The starting design is a nanobody that lays its three CDR loops across a mostly helical face of a bacterial plasmid stabilization system protein.

Target: MKYSFHPEAEIEFIEAIEYYEERESGLGYDFAIEVYSAIERMIAFPKAWPIIEEDIRRSLVRRFPYGILYSAEKEGVCIVAVMHLHREPKYWKHRI

Starting nanobody: EVQLVESGGGLVQPGGSLRLSCAASGRTSRTLSYGWFRQAPGKGRELVASIFVGDDMTYYPDSVEGRFTISRDNAKRMVYLQMNSLRAEDTAVYYCAARVLTRRFELIDYWGQGTQVTVSS

The predicted pose of the binder on its target:
């Protein structure tokens, strides 16, 4: 059971970490912990969250206005986006 | 760096119970989760329980669900595995593991040395 990041999703994750760490020391680590905790739950329960479009599912990040968009694949999960919830709803579609 | 030391392994009869302990030391403040894994001879290492530090959510595979319970005592930096209704197929070396977020925001795993559990009459 493994996971991978789409390159643009990884960039989003890193940028969000930097944004929160700049706001408050340690907040970026809190954000990263919540994202990785959500990913661990996706790996354990890959179909627990409903499909929102074209086999992509969304899990919300605790404490932060982010969602993680992923696909449940045979060998694990693929993280398609680390999405701020106020972005255009389908901006990520080219990644699939 | 995190260090993990398991204890509590031993010989037990089928149907019996055993409690494993894992003492965690070092830089534990960035630990995401703790887990218990086991490895039987000639097999790969498999997860048998995990607990998330943030909310104490637990996970168990079907093979041990209802029989094994993971718990923590944060003040003592201890992680426990209560194993009930033990079966011969539970015989393995049991490892405590910690998944830790690095300063580069990457996950790494730390492992203990393992403790042997043998279920046999």
């Amino acid at each position: 059971m493994k996971y991978s990041f789409h390159p643009e999703a990884e960039i989003e994750f890193i940028e969000a970490i930097e944004y929160y760490e700049e706001r408050e020391s340690g907040l970026g680590y809190d954000f990263a912990i919540e994202v990785y905790s959500a990913i661990e739950r996706m790996i354990a329960f890959p179909k627990a969250w409903p499909i929102i479009e074209e086999d992509i599912r969304r899990s919300l990040v605790r404490r932060f206005p982010y969602g993680i968009l992923y696909s449940a694949e045979k060998e694990g999960v693929c993280i398609v986006a680390v999405m701020h919830l106020h972005r255009e709803p389908k901006y990520w579609k080219h990644r699939i | 760096e995190v260090q993990l030391v398991e204890s509590g392994g031993g010989l037990v009869q089928p149907g019996g119970s055993l409690r494993l302990s894992c003492a965690a030391s070092g830089r534990t403040s960035r630990t995401l989760s703790y887990g218990w894994f086991r490895q039987a001879p000639g097999k790969g290492r498999e997860l048998v329980a995990s607990i998330f530090v943030g909310d104490d959510m637990t996970y168990y595979p079907d093979s041990v669900e209802g029989r094994f319970t993971i718990s923590r005592d944060n003040a003592k930096r201890m992680v426990y595995l209560q194993m009930n209704s033990l079966r011969a197929e539970d015989t393995a070396v049991y490892y405590c593991a910690a998944r830790v977020l690095t300063r580069r925001f990457e996950l790494i795993d730390y492992w203990g040395q393992g403790t042997q559990v043998t279920v046999s009459s």

Residues are numbered sequentially along each chain, not by an antibody scheme. CDR1 and CDR3 cover a hydrophobic patch around target Y29, I33 and Y36, while CDR2 reaches target E40, R41, A44, F45 and R62. All structures here are predicted, and every binding verdict is computed from them rather than measured. Each round makes replacements in the template, the best design so far.

What happens with Y to D at position 59, T to I at 102, R to L at 103 and F to R at 105? Y59 rests on target A44 and F45, T102 grazes target Y29, and R103 hydrogen-bonds to Y29 through backbone. F105 touches target I17 and Y29, with a backbone bond to Y36.

Result: The variant is predicted to bind more weakly and has no reliable pose. Putting charges in place of two aromatic rings may be costly.

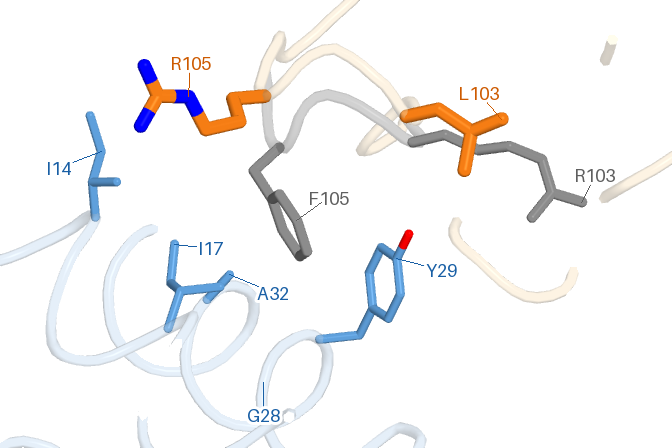
F to R at 105 and R to L at 103, overlaid on the earlier pose near target I17, Y29 and A32, with old side chains gray, new ones orange and target residues blue. These views use one predicted model apiece and draw its polar contacts as dashes; a bond that most other predictions lack is treated as absent in the text.

What about R to L at position 30, where the CDR1 arginine leans on target Y29?

Result: Predicted binding is tighter, and this becomes the template. Leucine keeps the contact, probably suiting the hydrophobic patch better than a charged residue.

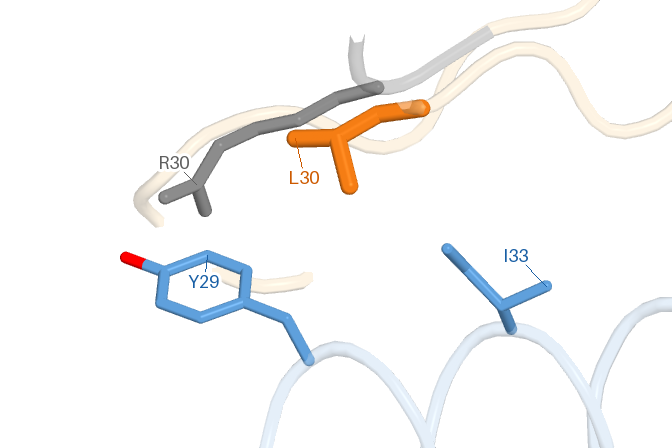
R to L at 30, beside target Y29 and I33.

How do L to F at position 32, Y to F at 59, R to G at 103 and L to Y at 107 fare? Binder L32 touches target I33 and Y36, while Y59 meets target A44 and F45. R103 contacts target Y29, and L107 target Y36.

Result: This design is expected to bind much more weakly, with no dependable placement. Two new rings might crowd target Y36, though no single replacement can be blamed.

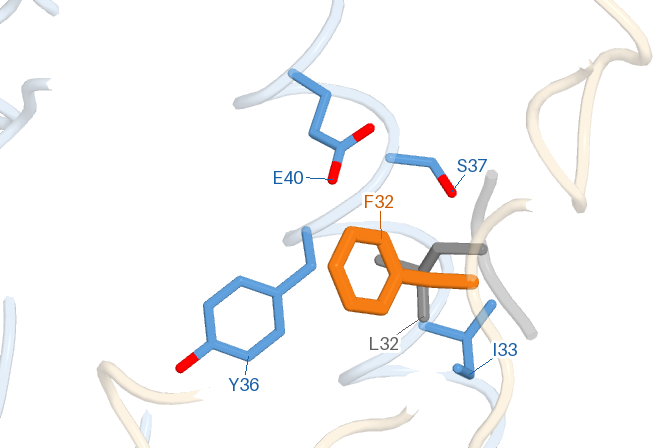
L to F at 32, near target I33, Y36, S37 and E40.

What follows from T to Y at position 102, which only brushes target Y29?

Result: Predicted binding is far weaker, and the pose becomes uncertain. So slight a contact cannot explain this; threonine may help shape CDR3.

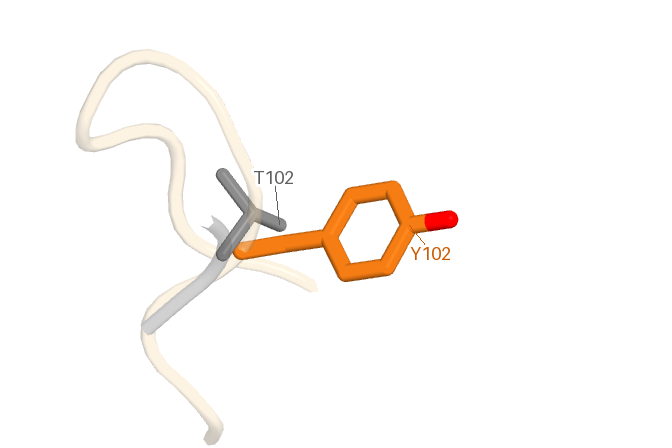
T to Y at 102, with no target residue close enough to draw.

Now what of L to I at position 32, G to N at 54, D to T at 55 and F to M at 105? Binder L32 meets target I33 and Y36, G54 grazes target R62, and D55 forms a salt bridge with target R41. F105 contacts target I17, Y29 and Y36.

Result: No trustworthy pose emerges, and the variant is predicted to bind much more weakly. Losing both a charge pair and a ring is a plausible cause.

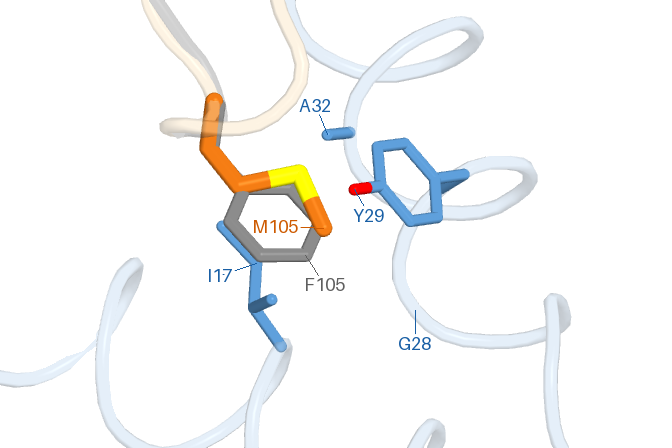
F to M at 105, near target I17, Y29 and A32.

What does Y to F at position 59 do alone, at the contact with target A44 and F45?

Result: Predicted binding is about the same, so the template stays. Phenylalanine keeps both contacts, suggesting the hydroxyl contributes little.

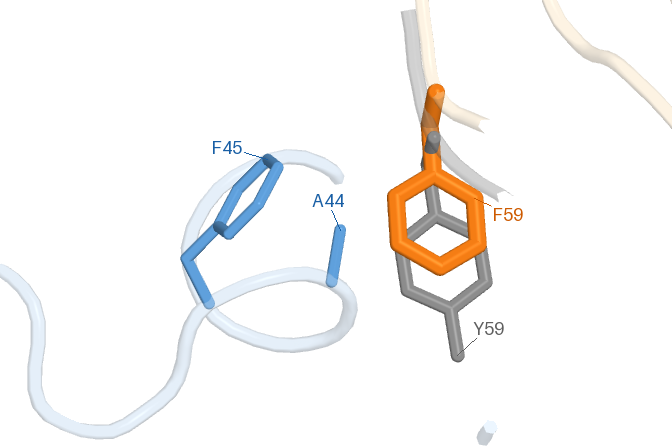
Y to F at 59, against target A44 and F45.

How about L to I at position 32 with L to M at 101? Both leucines touch target I33 and Y36, and L101 also reaches target Y29 and A32.

Result: The pair is predicted to bind more tightly and is carried forward. Binder I32 adds target E40, M101 keeps the same neighbors, and F105 gains target A32. The patch seems better filled.

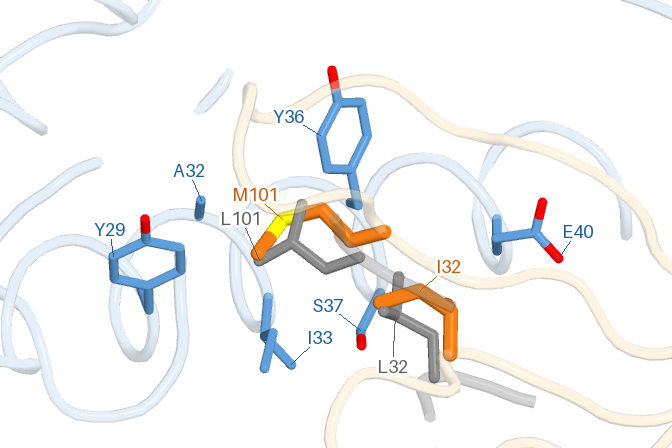
L to M at 101 and L to I at 32, near target Y29, I33, Y36 and E40.

What comes of I to L at position 32, T to R at 102, R to P at 103 and E to L at 106? Binder I32 touches target I33, Y36 and E40. T102 skims target Y29, R103 lies against it with a backbone bond, and E106 skims target Y36.

Result: Modelled binding is much weaker, without a credible pose. Proline restricts the backbone and might distort CDR3, but its effect is not isolated.

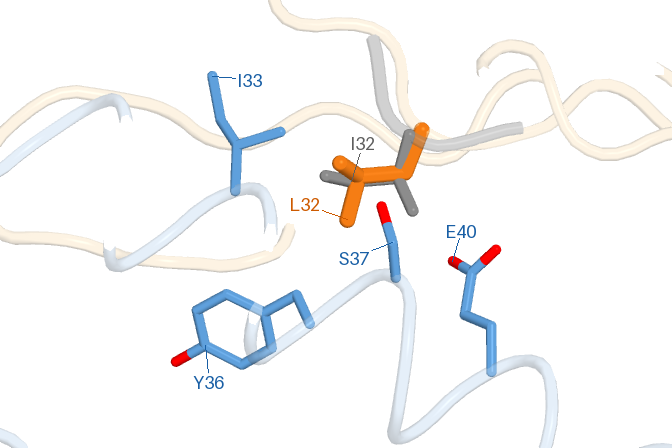
I to L at 32, near target I33, Y36 and E40.

What about F to L at position 105? The ring covers target I17, Y29 and A32, and the backbone bonds to target Y36.

Result: Leucine is predicted to bind far more weakly. It retains target I17 and the backbone bond but loses Y29 and A32, while binder D55 loses a salt bridge to target R62. A broad ring is probably needed to span this surface.

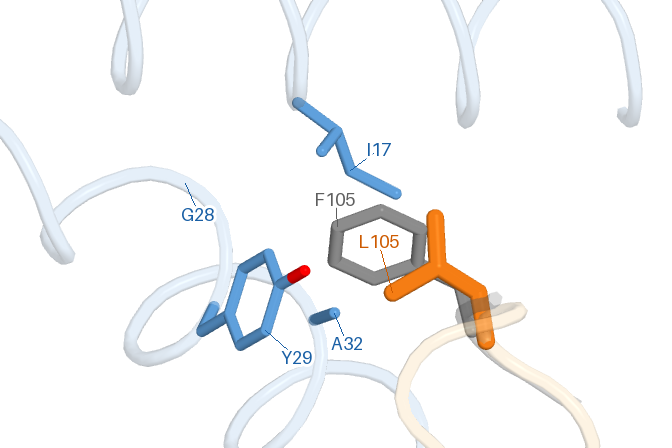
F to L at 105, near target I17, Y29 and A32.

And M to L at position 101, amid target Y29, A32, I33 and Y36?

Result: Predicted binding weakens. Leucine touches the same residues, but binder F105 loses target A32. In this template, flexible methionine may help its neighbor settle.

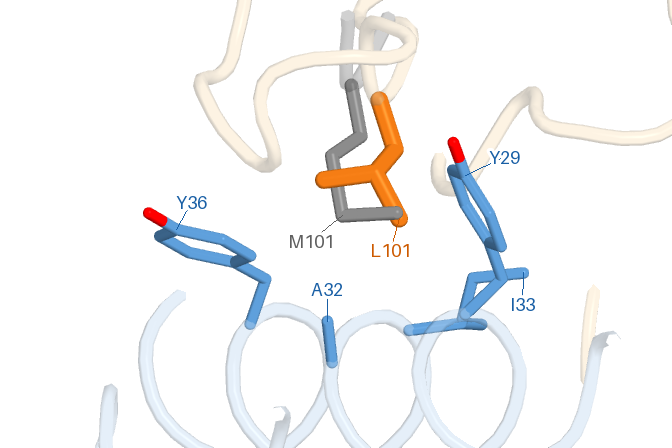
M to L at 101, beside target Y29, A32, I33 and Y36.

What happens with L to G at position 30, S to I at 33, G to W at 54 and M to L at 101? L30 touches target I33, and binder S33 hydrogen-bonds to target E40. G54 hardly reaches target R62, and M101 sits in the hydrophobic patch.

Result: This combination is predicted to bind much more tightly and becomes the template. W54 hydrogen-bonds to target E34 and lies against S37, A38, R41 and R62. Binder I33 rests on target E40, L101 gains a backbone bond to target Y29, and G30 makes little contact. F52 adds target A44 and F45, and F105 adds target E21, although R103 and F105 lose their backbone bonds and M57 leaves target F45. Tryptophan probably fills empty surface, but the credit belongs to the set.

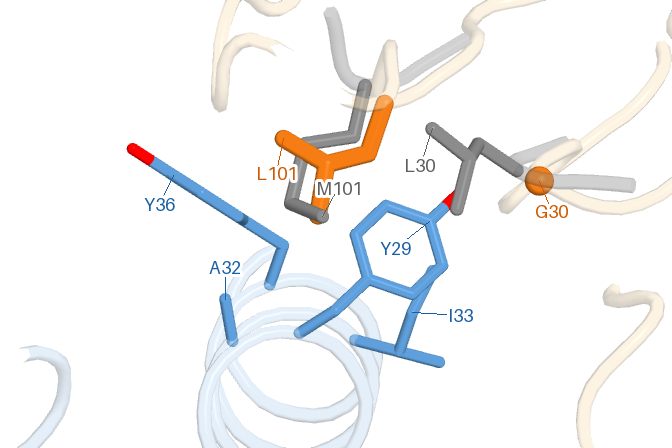
M to L at 101 and L to G at 30, near target Y29, A32, I33 and Y36.

What of G to R at position 30, I to L at 32, W to G at 54 and I to L at 108? G30 grazes target Y29 and I33, and binder I32 touches target I33, Y36, S37 and E40. W54 spans target E34 through R41 and reaches R62, while I108 has no lasting contact.

Result: Far weaker binding is predicted. R30 meets target Y29 and I33, and the earlier backbone bonds return, but binder L32 loses target S37 and E40, and G54 only brushes target R62. Losing tryptophan's broad footprint likely matters, though other replacements accompany it.

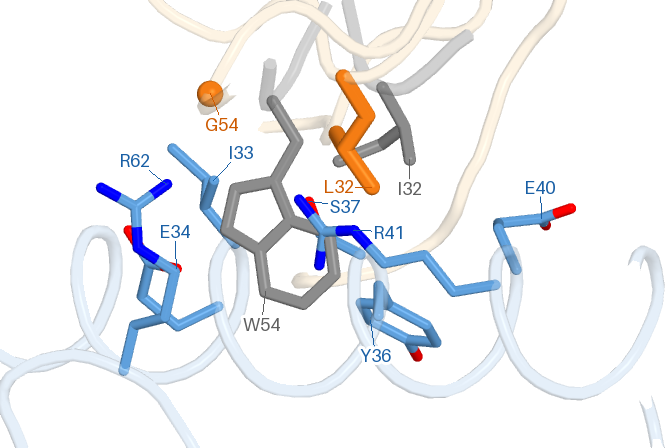
I to L at 32 and W to G at 54, near target E34, Y36, S37, R41 and R62.

How does R to Y at position 99 fare, where arginine forms a salt bridge with target E40?

Result: The variant is expected to bind much more weakly and cannot be placed reliably. Neutral tyrosine cannot balance the glutamate's charge, which suggests this pairing anchors the complex.

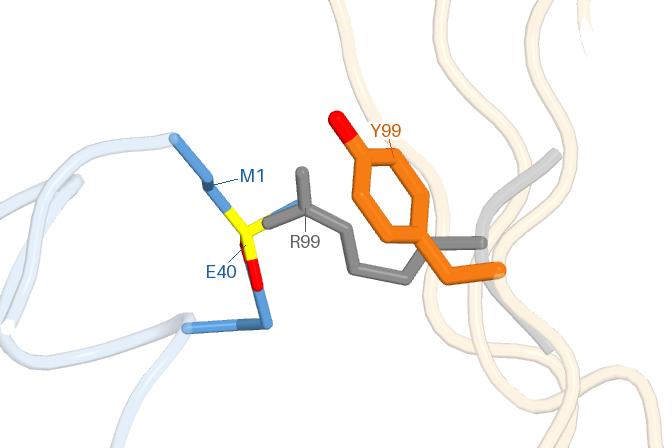
R to Y at 99, near target M1 and E40.

What about M to Q at position 57, which lies along target R41?

Result: Glutamine is predicted to bind more weakly. It hydrogen-bonds to target R41 and touches F45, but binder I32 loses target I33 and F105 loses target E21. The new bond may not repay burying a polar group.

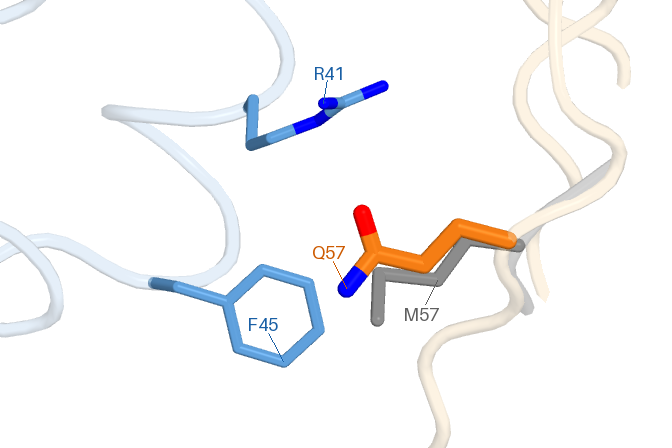
M to Q at 57, beside target R41 and F45.

And D to Q at position 55, the salt-bridge partner of target R41?

Result: Modelled binding is weaker. Glutamine hydrogen-bonds to target R41, while binder W54 gains target I33 but loses E34, S37 and A38. The short, charged aspartate probably both attracts the arginine and helps position the tryptophan.

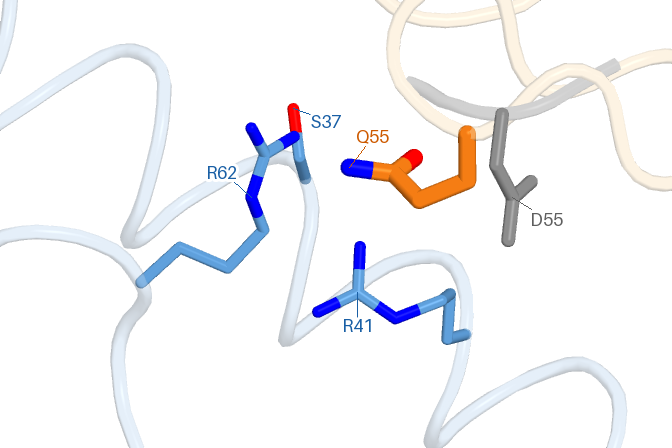
D to Q at 55, near target S37, R41 and R62.

What follows from L to I at position 101 with F to T at 105? L101 touches target Y29, A32, I33 and Y36, and F105 covers target I17, E21, G28, Y29 and A32.

Result: The pair is predicted to bind much more weakly. I101 loses target A32, T105 loses target E21 and G28, and binder I32 loses target S37. The missing ring is a likely contributor, as with leucine at 105.

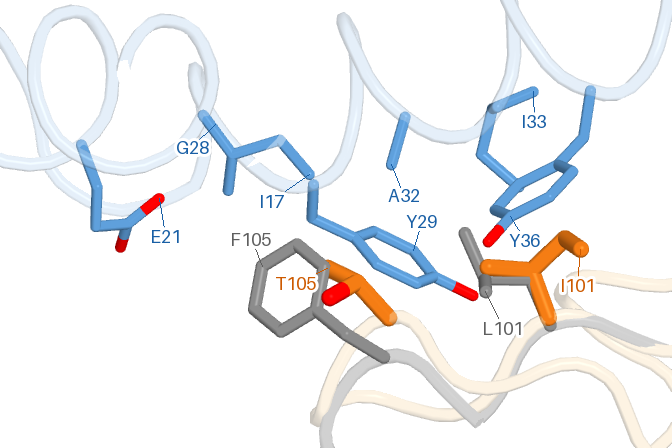
F to T at 105 and L to I at 101, near target I17, E21, Y29, A32 and Y36.

The best design has a confidently modelled interface and is predicted to bind much more tightly than the start, from which it differs by binder G30, I32, I33 and W54.

Final nanobody: EVQLVESGGGLVQPGGSLRLSCAASGRTSGTIIYGWFRQAPGKGRELVASIFVWDDMTYYPDSVEGRFTISRDNAKRMVYLQMNSLRAEDTAVYYCAARVLTRRFELIDYWGQGTQVTVSS

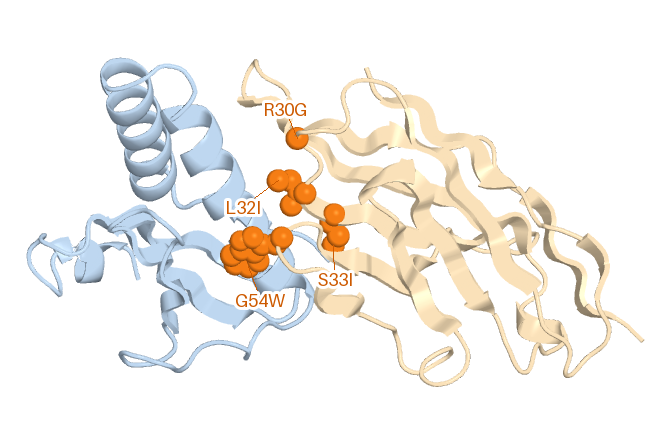
The final complex, with the target pale blue, the binder pale orange and side chains that differ from the start as orange spheres.

The predictions favor hydrophobic cover over target Y29, A32, I33 and Y36, supplied by phenylalanine at binder position 105, leucine or methionine at 101 depending on context, and isoleucine at 32. They favor opposite charges across the helix, with binder R99 facing target E40 and D55 facing target R41. Tryptophan at 54, introduced alongside G30 and binder I33, covers the surface near target S37, and either tyrosine or phenylalanine at 59 suits target A44 and F45. They disfavor shrinking 105, neutralizing either salt bridge, placing glutamine at 57, or putting a bulky ring at 102.